Designing a minibinder against a CENP-V/GFA domain protein

The target is a CENP-V/GFA domain-containing protein from Eurotiomycetes.

Target sequence: MDTVKGSCLCSAITFSVQGAPENVMQCFCTHCAKNAGAPYQYVAKFKTEQVQVSDPQDARKTYVLNDTMSGSDKHKVFCGVCGCTLWTIPMRHGGTHYVVRTALIDNG

Starting binder: GSARERQLRQMREMVESGTLTADQFLDQLDYFDFDFPDPESLVNLALELIERLRRSGRGDKPKMIEVLEQLLPIVAGDPSLARRVRSALRAVRN

Structure prediction before any mutation:
């Protein structure tokens, strides 16, 4: 079982990921472009149980996005200390997956 | 705009290479923002996906139906697109 690690910019929030993503894509949508400050971002979809989060300072903040094609909400999770976007959580099924920015993963 | 076109190109490549599943297509509808993609391009892509899944024998019939059913509210205002989606639904259900 492959395990990789990542963090926000300031490392107040760290995480580990076990196993393979269900999907990896280069996303050009407006949400991704603005979150990255770039024309796109690479994202990888993991089930929540694949991701273990350490956040001893309770730094995570949530911003709700509701302008998706399906009309379902997605929750942007970011670090309240450094502002780094970590993942989004599509809410169609109550938040079963993290769509993680792959650039935050240390050992790729 | 050009971001929408790049996204459509990437999705088309995944369809053509056989790496996009019906479940993955549905998940992308939950992820992309409202401005992307337009209804006709979305229908064209979904129908191509369904056709390839049916030809390959790799398609899950309930999931293919779900893809087409999710398109119905999106195309409700366009009778021509709605007819294409309903025709595809009849074909998959057979």
């Amino acid at each position: 079982m492959d395990t990789v690690k990542g963090s926000c910019l300031c490392s107040a929030i760290t995480f580990s990921v076990q196993g393979a993503p269900e999907n990896v894509m280069q996303c050009f949508c407006t949400h991704c472009a603005k979150n990255a400050g770039a024309p796109y971002q690479y994202v990888a979809k993991f089930k929540t149980e694949q991701v273990q989060v350490s956040d001893p300072q309770d730094a995570r903040k949530t911003y709700v996005l509701n302008d998706t094609m399906s009309g379902s909400d997605k929750h942007k999770v970011f670090c309240g200390v450094c502002g780094c976007t970590l993942w989004t959580i599509p809410m169609r099924h109550g938040g079963t997956h993290y769509v993680v920015r792959t650039a935050l993963i240390d050992n790729g | 705009g050009s971001a929408r076109e790049r996204q459509l190109r990437q999705m088309r490549e995944m369809v053509e290479s056989g790496t996009l599943t019906a479940d993955q297509f549905l998940d992308q509808l939950d992820y992309f923002d409202f401005d992307f993609p337009d209804p006709e391009s979305l229908v064209n892509l979904a129908l191509e996906l369904i056709e390839r899944l049916r030809r390959s024998g790799r398609g899950d019939k309930p999931k293919m139906i779900e893809v087409l059913e999710q398109l119905l509210p999106i195309v409700a205002g366009d009778p021509s697109l709605a007819r294409r989606v309903r025709s595809a639904l009849r074909a998959v259900r057979n």

All structures and binding effects here are computed, not measured, and may be mistaken.

1. Problem: Binder Q10 hydrogen-bonds to the backbone of target Q26, D27 forms a salt bridge with target K45, and D33 hydrogen-bonds to target T30 and H31. Does Q10H/D27Q/D33Y improve on the starting design, our first reference?

Solution: No, predicted binding declines. The mutant has no reliable placement on the target. Losing the salt bridge or crowding the binder's loop with tyrosine could be responsible.

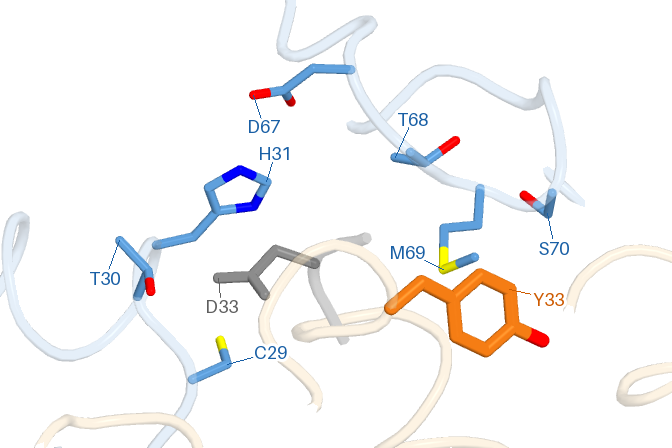
D33Y near target T30 and H31, with the old side chain gray, the new one orange and target residues blue. Here and below, any dashes link polar atoms that lie close in one sampled model; only those that persist from model to model count as bonds in the text.

2. Problem: On the first helix, binder R6 rests on target F28 and Q10 on target Q26, while L29 on the second touches target M69. What does R6T/Q10M/L29R do to affinity?

Solution: It reduces predicted affinity, and the binding position becomes uncertain. Threonine may be too short to cover target F28, and methionine cannot replace glutamine's hydrogen bond.

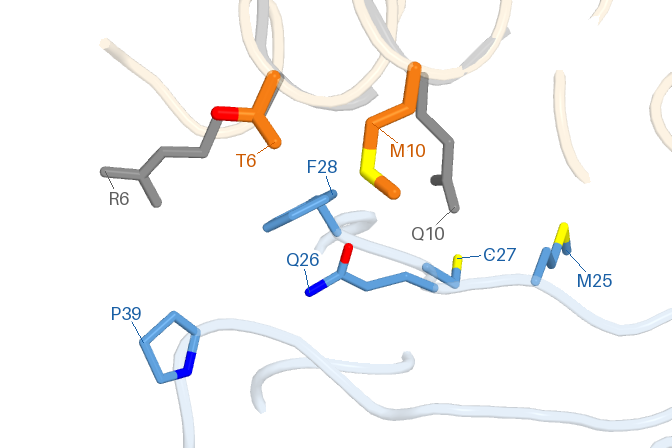
Q10M and R6T, overlaid on the earlier pose, near target Q26 and F28.

3. Problem: Binder L29 lies against target M69, and D30 bonds to target S70 and R92. Does L29F/D30A affect binding?

Solution: It seems to: modelled binding weakens, with no dependable pose. Alanine can make neither the hydrogen bond nor the salt bridge, though the bulkier phenylalanine may share the blame.

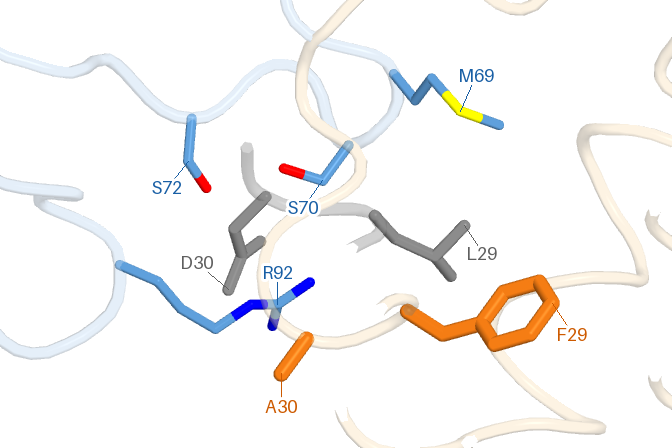
D30A and L29F, overlaid on the earlier pose, near target M69, S70 and R92.

4. Problem: Binder D30 and Q70 both bond to target R92, and F32 touches target C27 and M69. Is D30N/F32I/Q70L predicted to be an improvement?

Solution: No, it is roughly equal. N30 keeps the hydrogen bond to target S70, I32 keeps the backbone bond to target M69, and L70 meets target S70. The salt bridge at binder position 30 thus looks dispensable in this combination.

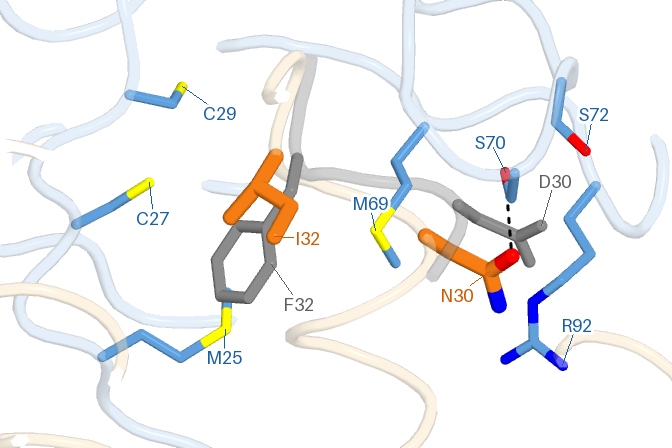
D30N and F32I near target C29, M69, S70 and R92.

5. Problem: Binder Y31 sits among target M25, C27, C32, K74 and V99 and hydrogen-bonds to target T88. Binder F34 lies along target D67. Should Y31L/F34A be avoided?

Solution: No, it greatly boosts predicted binding and becomes the reference. L31 retains target M25, C27 and the backbone bond to target K74. A34 keeps its backbone bond to target D67 and also touches target T68. Shedding the rings may let the binder seat more comfortably, but neither mutation can be credited alone.

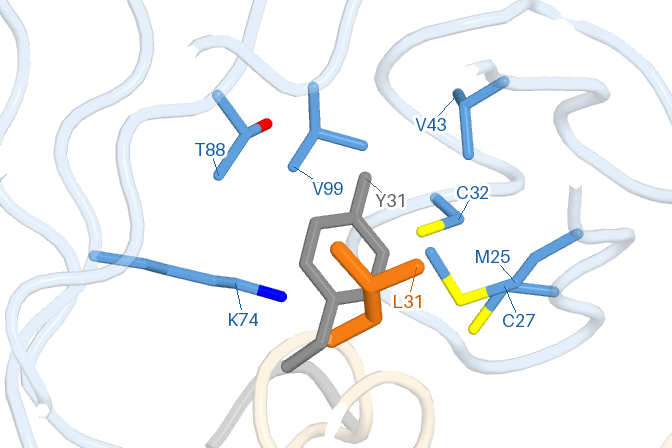
Y31L among target M25, C27, C32, K74 and T88.

6. Problem: Binder D30 pairs with target R92, D33 bonds to the backbone of target T30, and A34 lies against target D67 and T68. Does D30Y/D33Q/A34Y bind better than the reference?

Solution: No, predicted binding declines sharply, and no trustworthy pose emerges. Every replacement is larger, which probably crowds a stretch that runs close to the target's backbone.

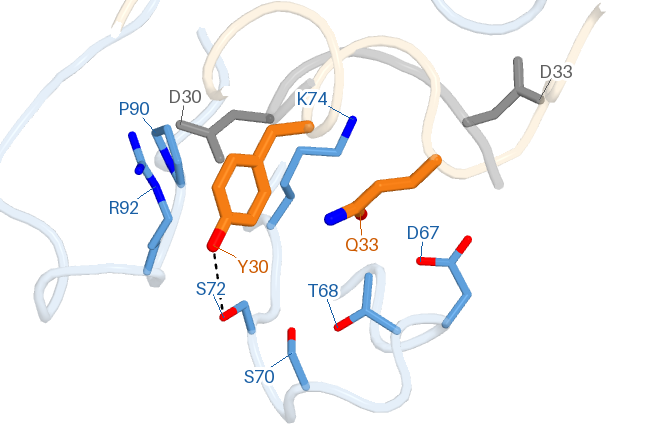
D33Q and D30Y near target D67, S70, P90 and R92.

7. Problem: Binder D27 bonds to target N23 and K45, L29 grazes target M69 and S70, and F32 contacts target C27 and M69. What does D27L/L29H/F32T do to affinity?

Solution: It greatly reduces computed affinity, leaving the placement unresolved. Leucine cannot pair with lysine, and threonine offers little nonpolar surface to the target's sulfur-containing side chains. Either could matter.

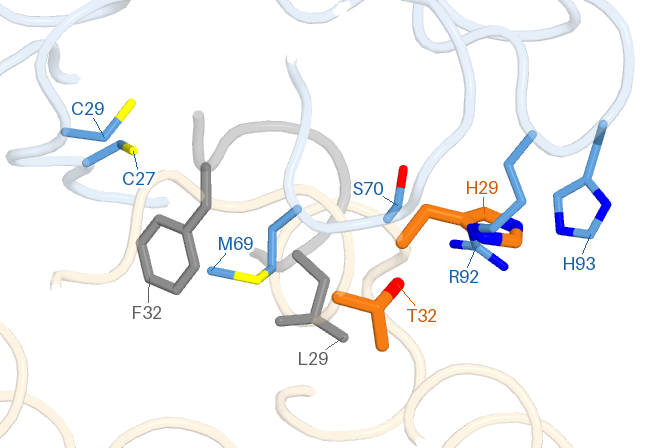
F32T and L29H, overlaid on the earlier pose, near target C27, M69 and S70.

8. Problem: Binder L31 touches target M25 and C27, D33 touches target C29 and H31, and I74 meets target M69. Does L31W/D33T/I74Y change binding?

Solution: It seems to: predicted binding weakens greatly. W31 reaches further, to target V43, T88 and V99, while T33 bonds to the backbone of target T30 and H31, and Y74 stays on target M69. Binder D27, however, loses target N23 and M25. The large ring at position 31 may fill its pocket at the cost of displacing the helix.

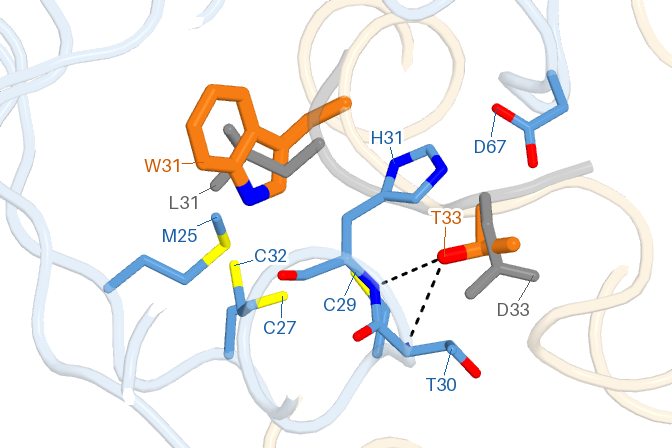
L31W and D33T near target M25, C27, T30 and H31.

9. Problem: Binder Q24 hydrogen-bonds to target N23, F36 covers target F28 and C29, and L42 touches target M69. Is Q24H/F36Y/L42Y predicted to be an improvement?

Solution: No, it is a long step backward. H24 touches target N23 without the hydrogen bond, and both tyrosines lie on target M69. Leaving target F28 and C29 may be costly, especially as binder L31 also loses target C27.

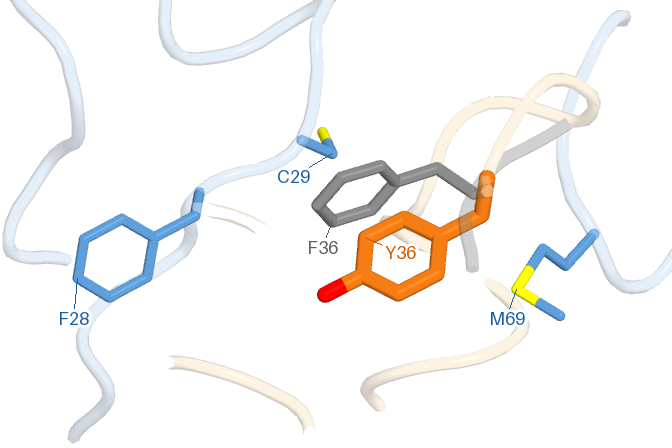
F36Y near target F28, C29 and M69.

10. Problem: Binder A3 brushes target F28, A34 adjoins target D67 and T68, and L42 rests on target M69. Should A3V/A34Y/L42Y be avoided?

Solution: Yes, predicted binding drops steeply, and the complex is poorly defined. A ring at binder position 34 may obstruct the backbone contact, although L42Y also appeared in the previous setback.

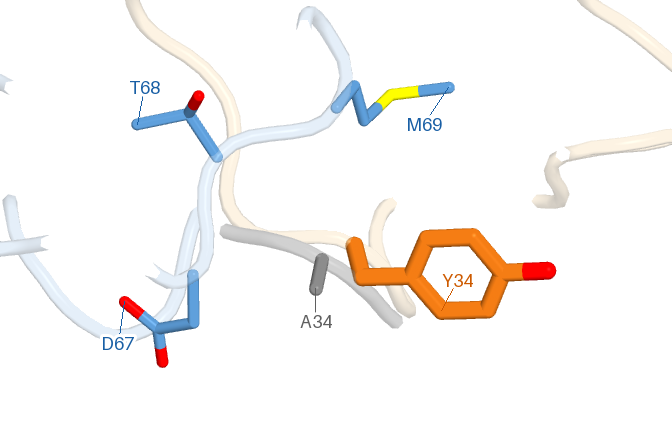
A34Y near target D67, T68 and M69.

11. Problem: Binder A3 skims target F28, while D27 hydrogen-bonds to target N23 and forms a salt bridge with target K45. Does A3F/D27M improve binding?

Solution: No, modelled binding declines sharply. F3 reaches target A33 and P39, and M27 spreads over target N23, M25, V43 and K45. The salt bridge disappears, as do hydrogen bonds from binder Q7, Q10 and Q24. Extra nonpolar contact apparently cannot repay these losses.

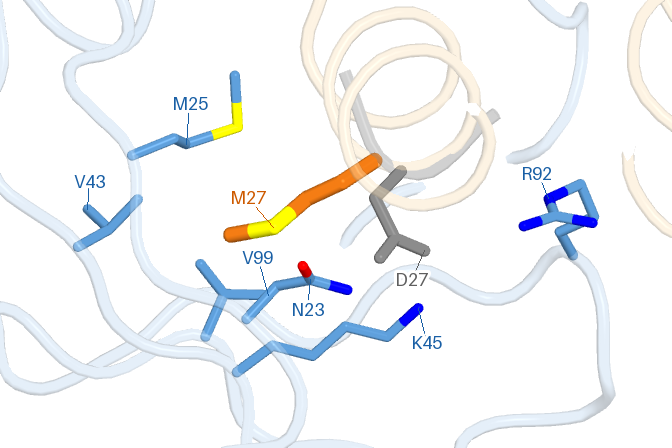
D27M near target N23, M25, V43 and K45.

12. Problem: Binder L31 and F32 together contact target M25, C27 and M69, and E66 pairs with target R92. What does L31K/F32L/E66Q do to affinity?

Solution: It cuts predicted affinity severely, with no convincing pose. Lysine would put a positive charge into a largely nonpolar pocket beside target K74, and glutamine gives up a salt bridge.

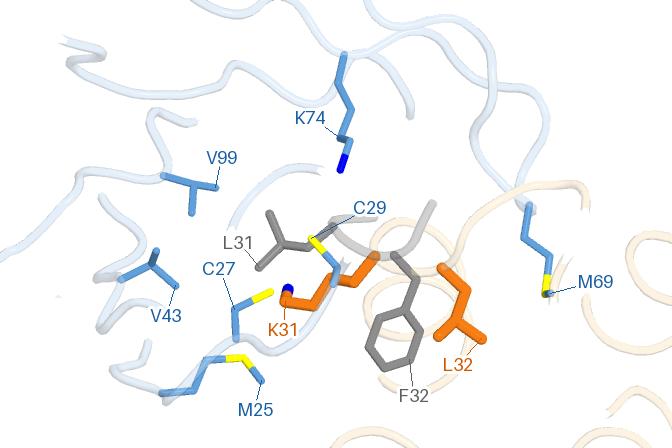
L31K and F32L near target M25, C27, M69 and K74.

13. Problem: Binder Q7 hydrogen-bonds to the backbone of target Q26 and F28, and I74 touches target M69. Does Q7R/I74V affect binding?

Solution: It seems to: computed binding weakens greatly. V74 still touches target M69. R7 keeps target F28 and reaches target T30 and P39, but binder Q7's bond to target Q26 is gone, as is Q10's. Glutamine's amide both donates and accepts hydrogen bonds, which probably suits this backbone better than arginine, a donor only.

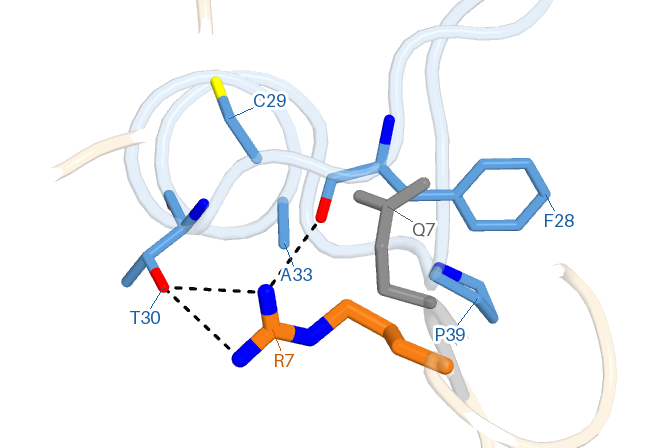
Q7R, with the old binder overlaid on the new pose, near target F28, T30 and P39.

14. Problem: Binder L26 grazes target R92, L31 contacts target M25 and C27, and F36 covers target F28 and C29. Is L26T/L31N/F36I predicted to be an improvement?

Solution: No, it is a step backward. T26 and N31 keep much the same neighbours, while I36 moves to target M69. A polar amide in the nonpolar pocket and the lost ring are both plausible costs.

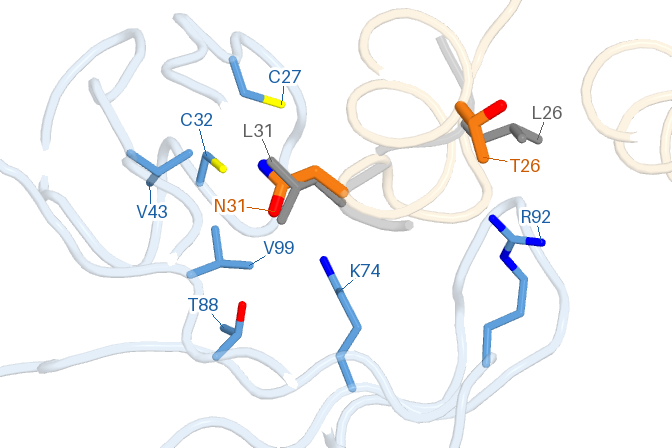
L31N and L26T near target C27, K74 and R92.

15. Problem: Binder L31 sits against target M25 and C27, and A34 pairs its backbone with target D67. Should L31I/A34D be avoided?

Solution: Yes, predicted binding drops heavily, and the pose is uncertain. The new aspartate may be repelled by target D67, while isoleucine's branch near the backbone may fit the pocket poorly.

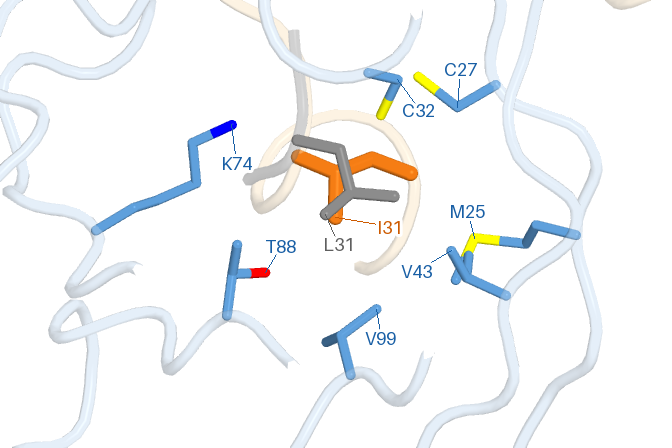
L31I among target M25, C27, V43 and K74.

16. Problem: Binder F32 touches target C27 and M69, F36 touches target F28 and C29, and S87 has no lasting target contact. Does F32M/F36A/S87A improve binding?

Solution: No, predicted binding declines. M32 holds target M69 but loses target C27, A36 only brushes target M69, and A87 stays clear. Removing both rings probably leaves the target's C27 to C29 stretch poorly covered.

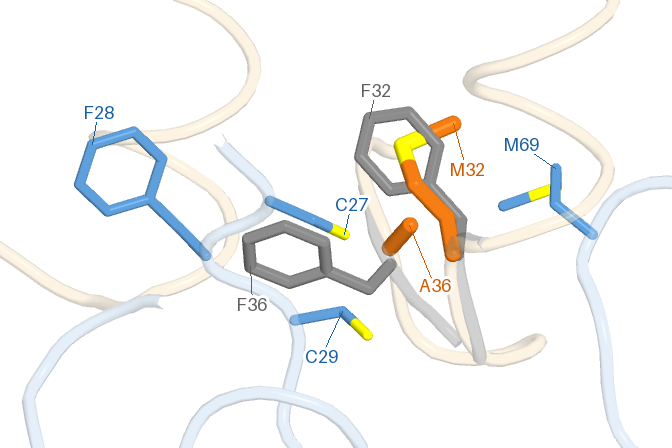
F32M and F36A near target C27, F28, C29 and M69.

17. Problem: Binder Q28 bonds to the backbone of target Q26, D33 bonds to that of target T30, and Q70 lightly touches target S70 and R92. What does Q28Y/D33S/Q70I do to affinity?

Solution: It raises predicted affinity, and this mutant becomes the reference. Y28 lies on target M25, S33 preserves aspartate's contacts, and I70 meets target S70. Binder L29 gains backbone bonds to target M69 and S70. Added packing and a smaller loop residue may tighten the fit, though their contributions cannot be separated.

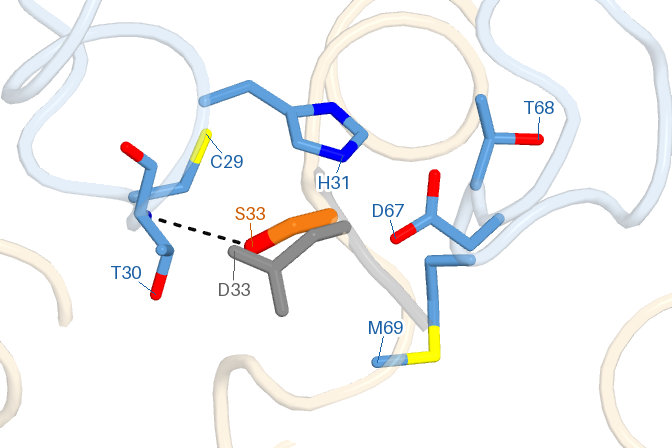
D33S near target C29, T30 and H31.

18. Problem: Binder Q24 touches target N23, and F36 covers target F28 and C29. Does Q24H/F36A affect binding?

Solution: It seems to: modelled binding weakens. H24 keeps target N23, but A36 loses target F28 and scarcely reaches target C29. Binder L29 also loses its backbone bond to target M69. The missing ring is the likelier cause.

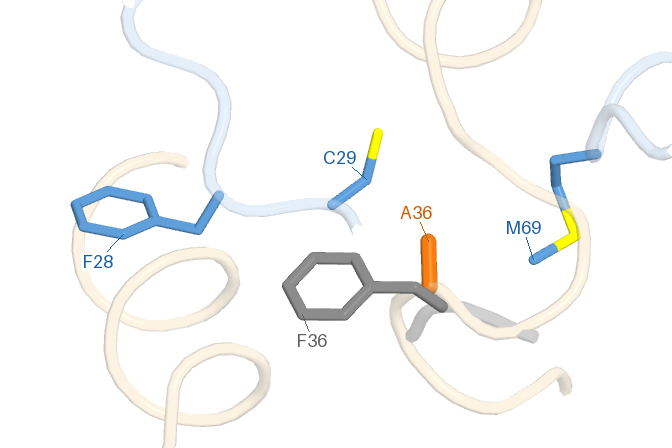
F36A near target F28, C29 and M69.

19. Problem: Binder L26 rests against target R92, and D27 bonds to target N23 and K45. Is L26D/D27N predicted to be an improvement?

Solution: No, it is a step backward. D26 gains a salt bridge with target R92, while N27 keeps a hydrogen bond to target K45 but loses the charge pairing and the bond to target N23. The new bridge apparently does not make up for the old one and leucine's packing.

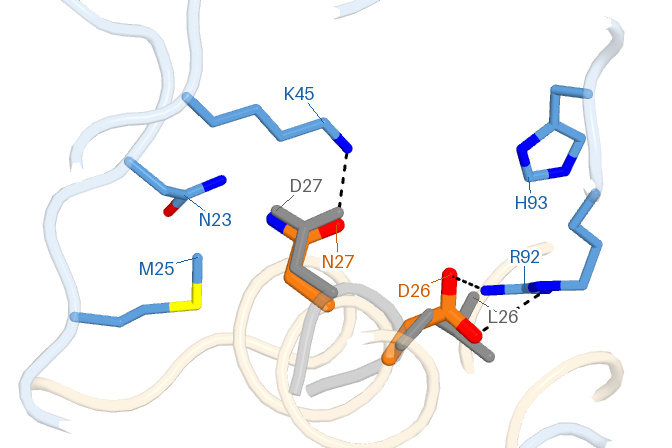
D27N and L26D near target N23, K45 and R92.

The best design is mutant 17, which carries Y31L/F34A and Q28Y/D33S/Q70I and is predicted to bind far better than the start, with a confidently modelled interface.

Final binder: GSARERQLRQMREMVESGTLTADQFLDYLDLFSADFPDPESLVNLALELIERLRRSGRGDKPKMIEVLEILLPIVAGDPSLARRVRSALRAVRN

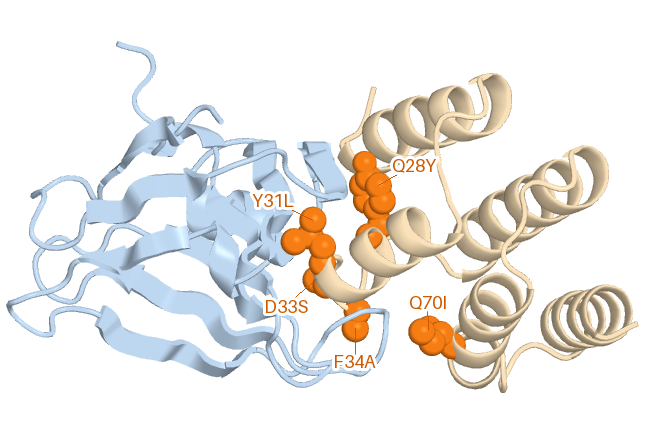
The final complex, with the target pale blue, the binder pale orange and side chains that differ from the start as orange spheres.

The predictions favor a binder whose second helix and following loop lie close to the target, pairing backbone with target D67, M69 and S70. They favor leucine at binder position 31 against target M25 and C27, with small residues at 33 and 34, such as serine and alanine. Nonpolar cover comes from binder Y28 on target M25, F32 on target C27, F36 on target F28 and C29, and L42 and I74 on target M69.

Around this core, the predictions favor binder Q7 for the backbone of target Q26 and F28, an acid at binder position 27 for target K45, and a short polar residue at 30 for target S70. Binder D30 and E66 complement target R92. They disfavor rings or charge at binder position 31, bulk at 33 and 34, and replacing D27 or F36. Because mutations always came in groups, these preferences are inferences rather than isolated effects.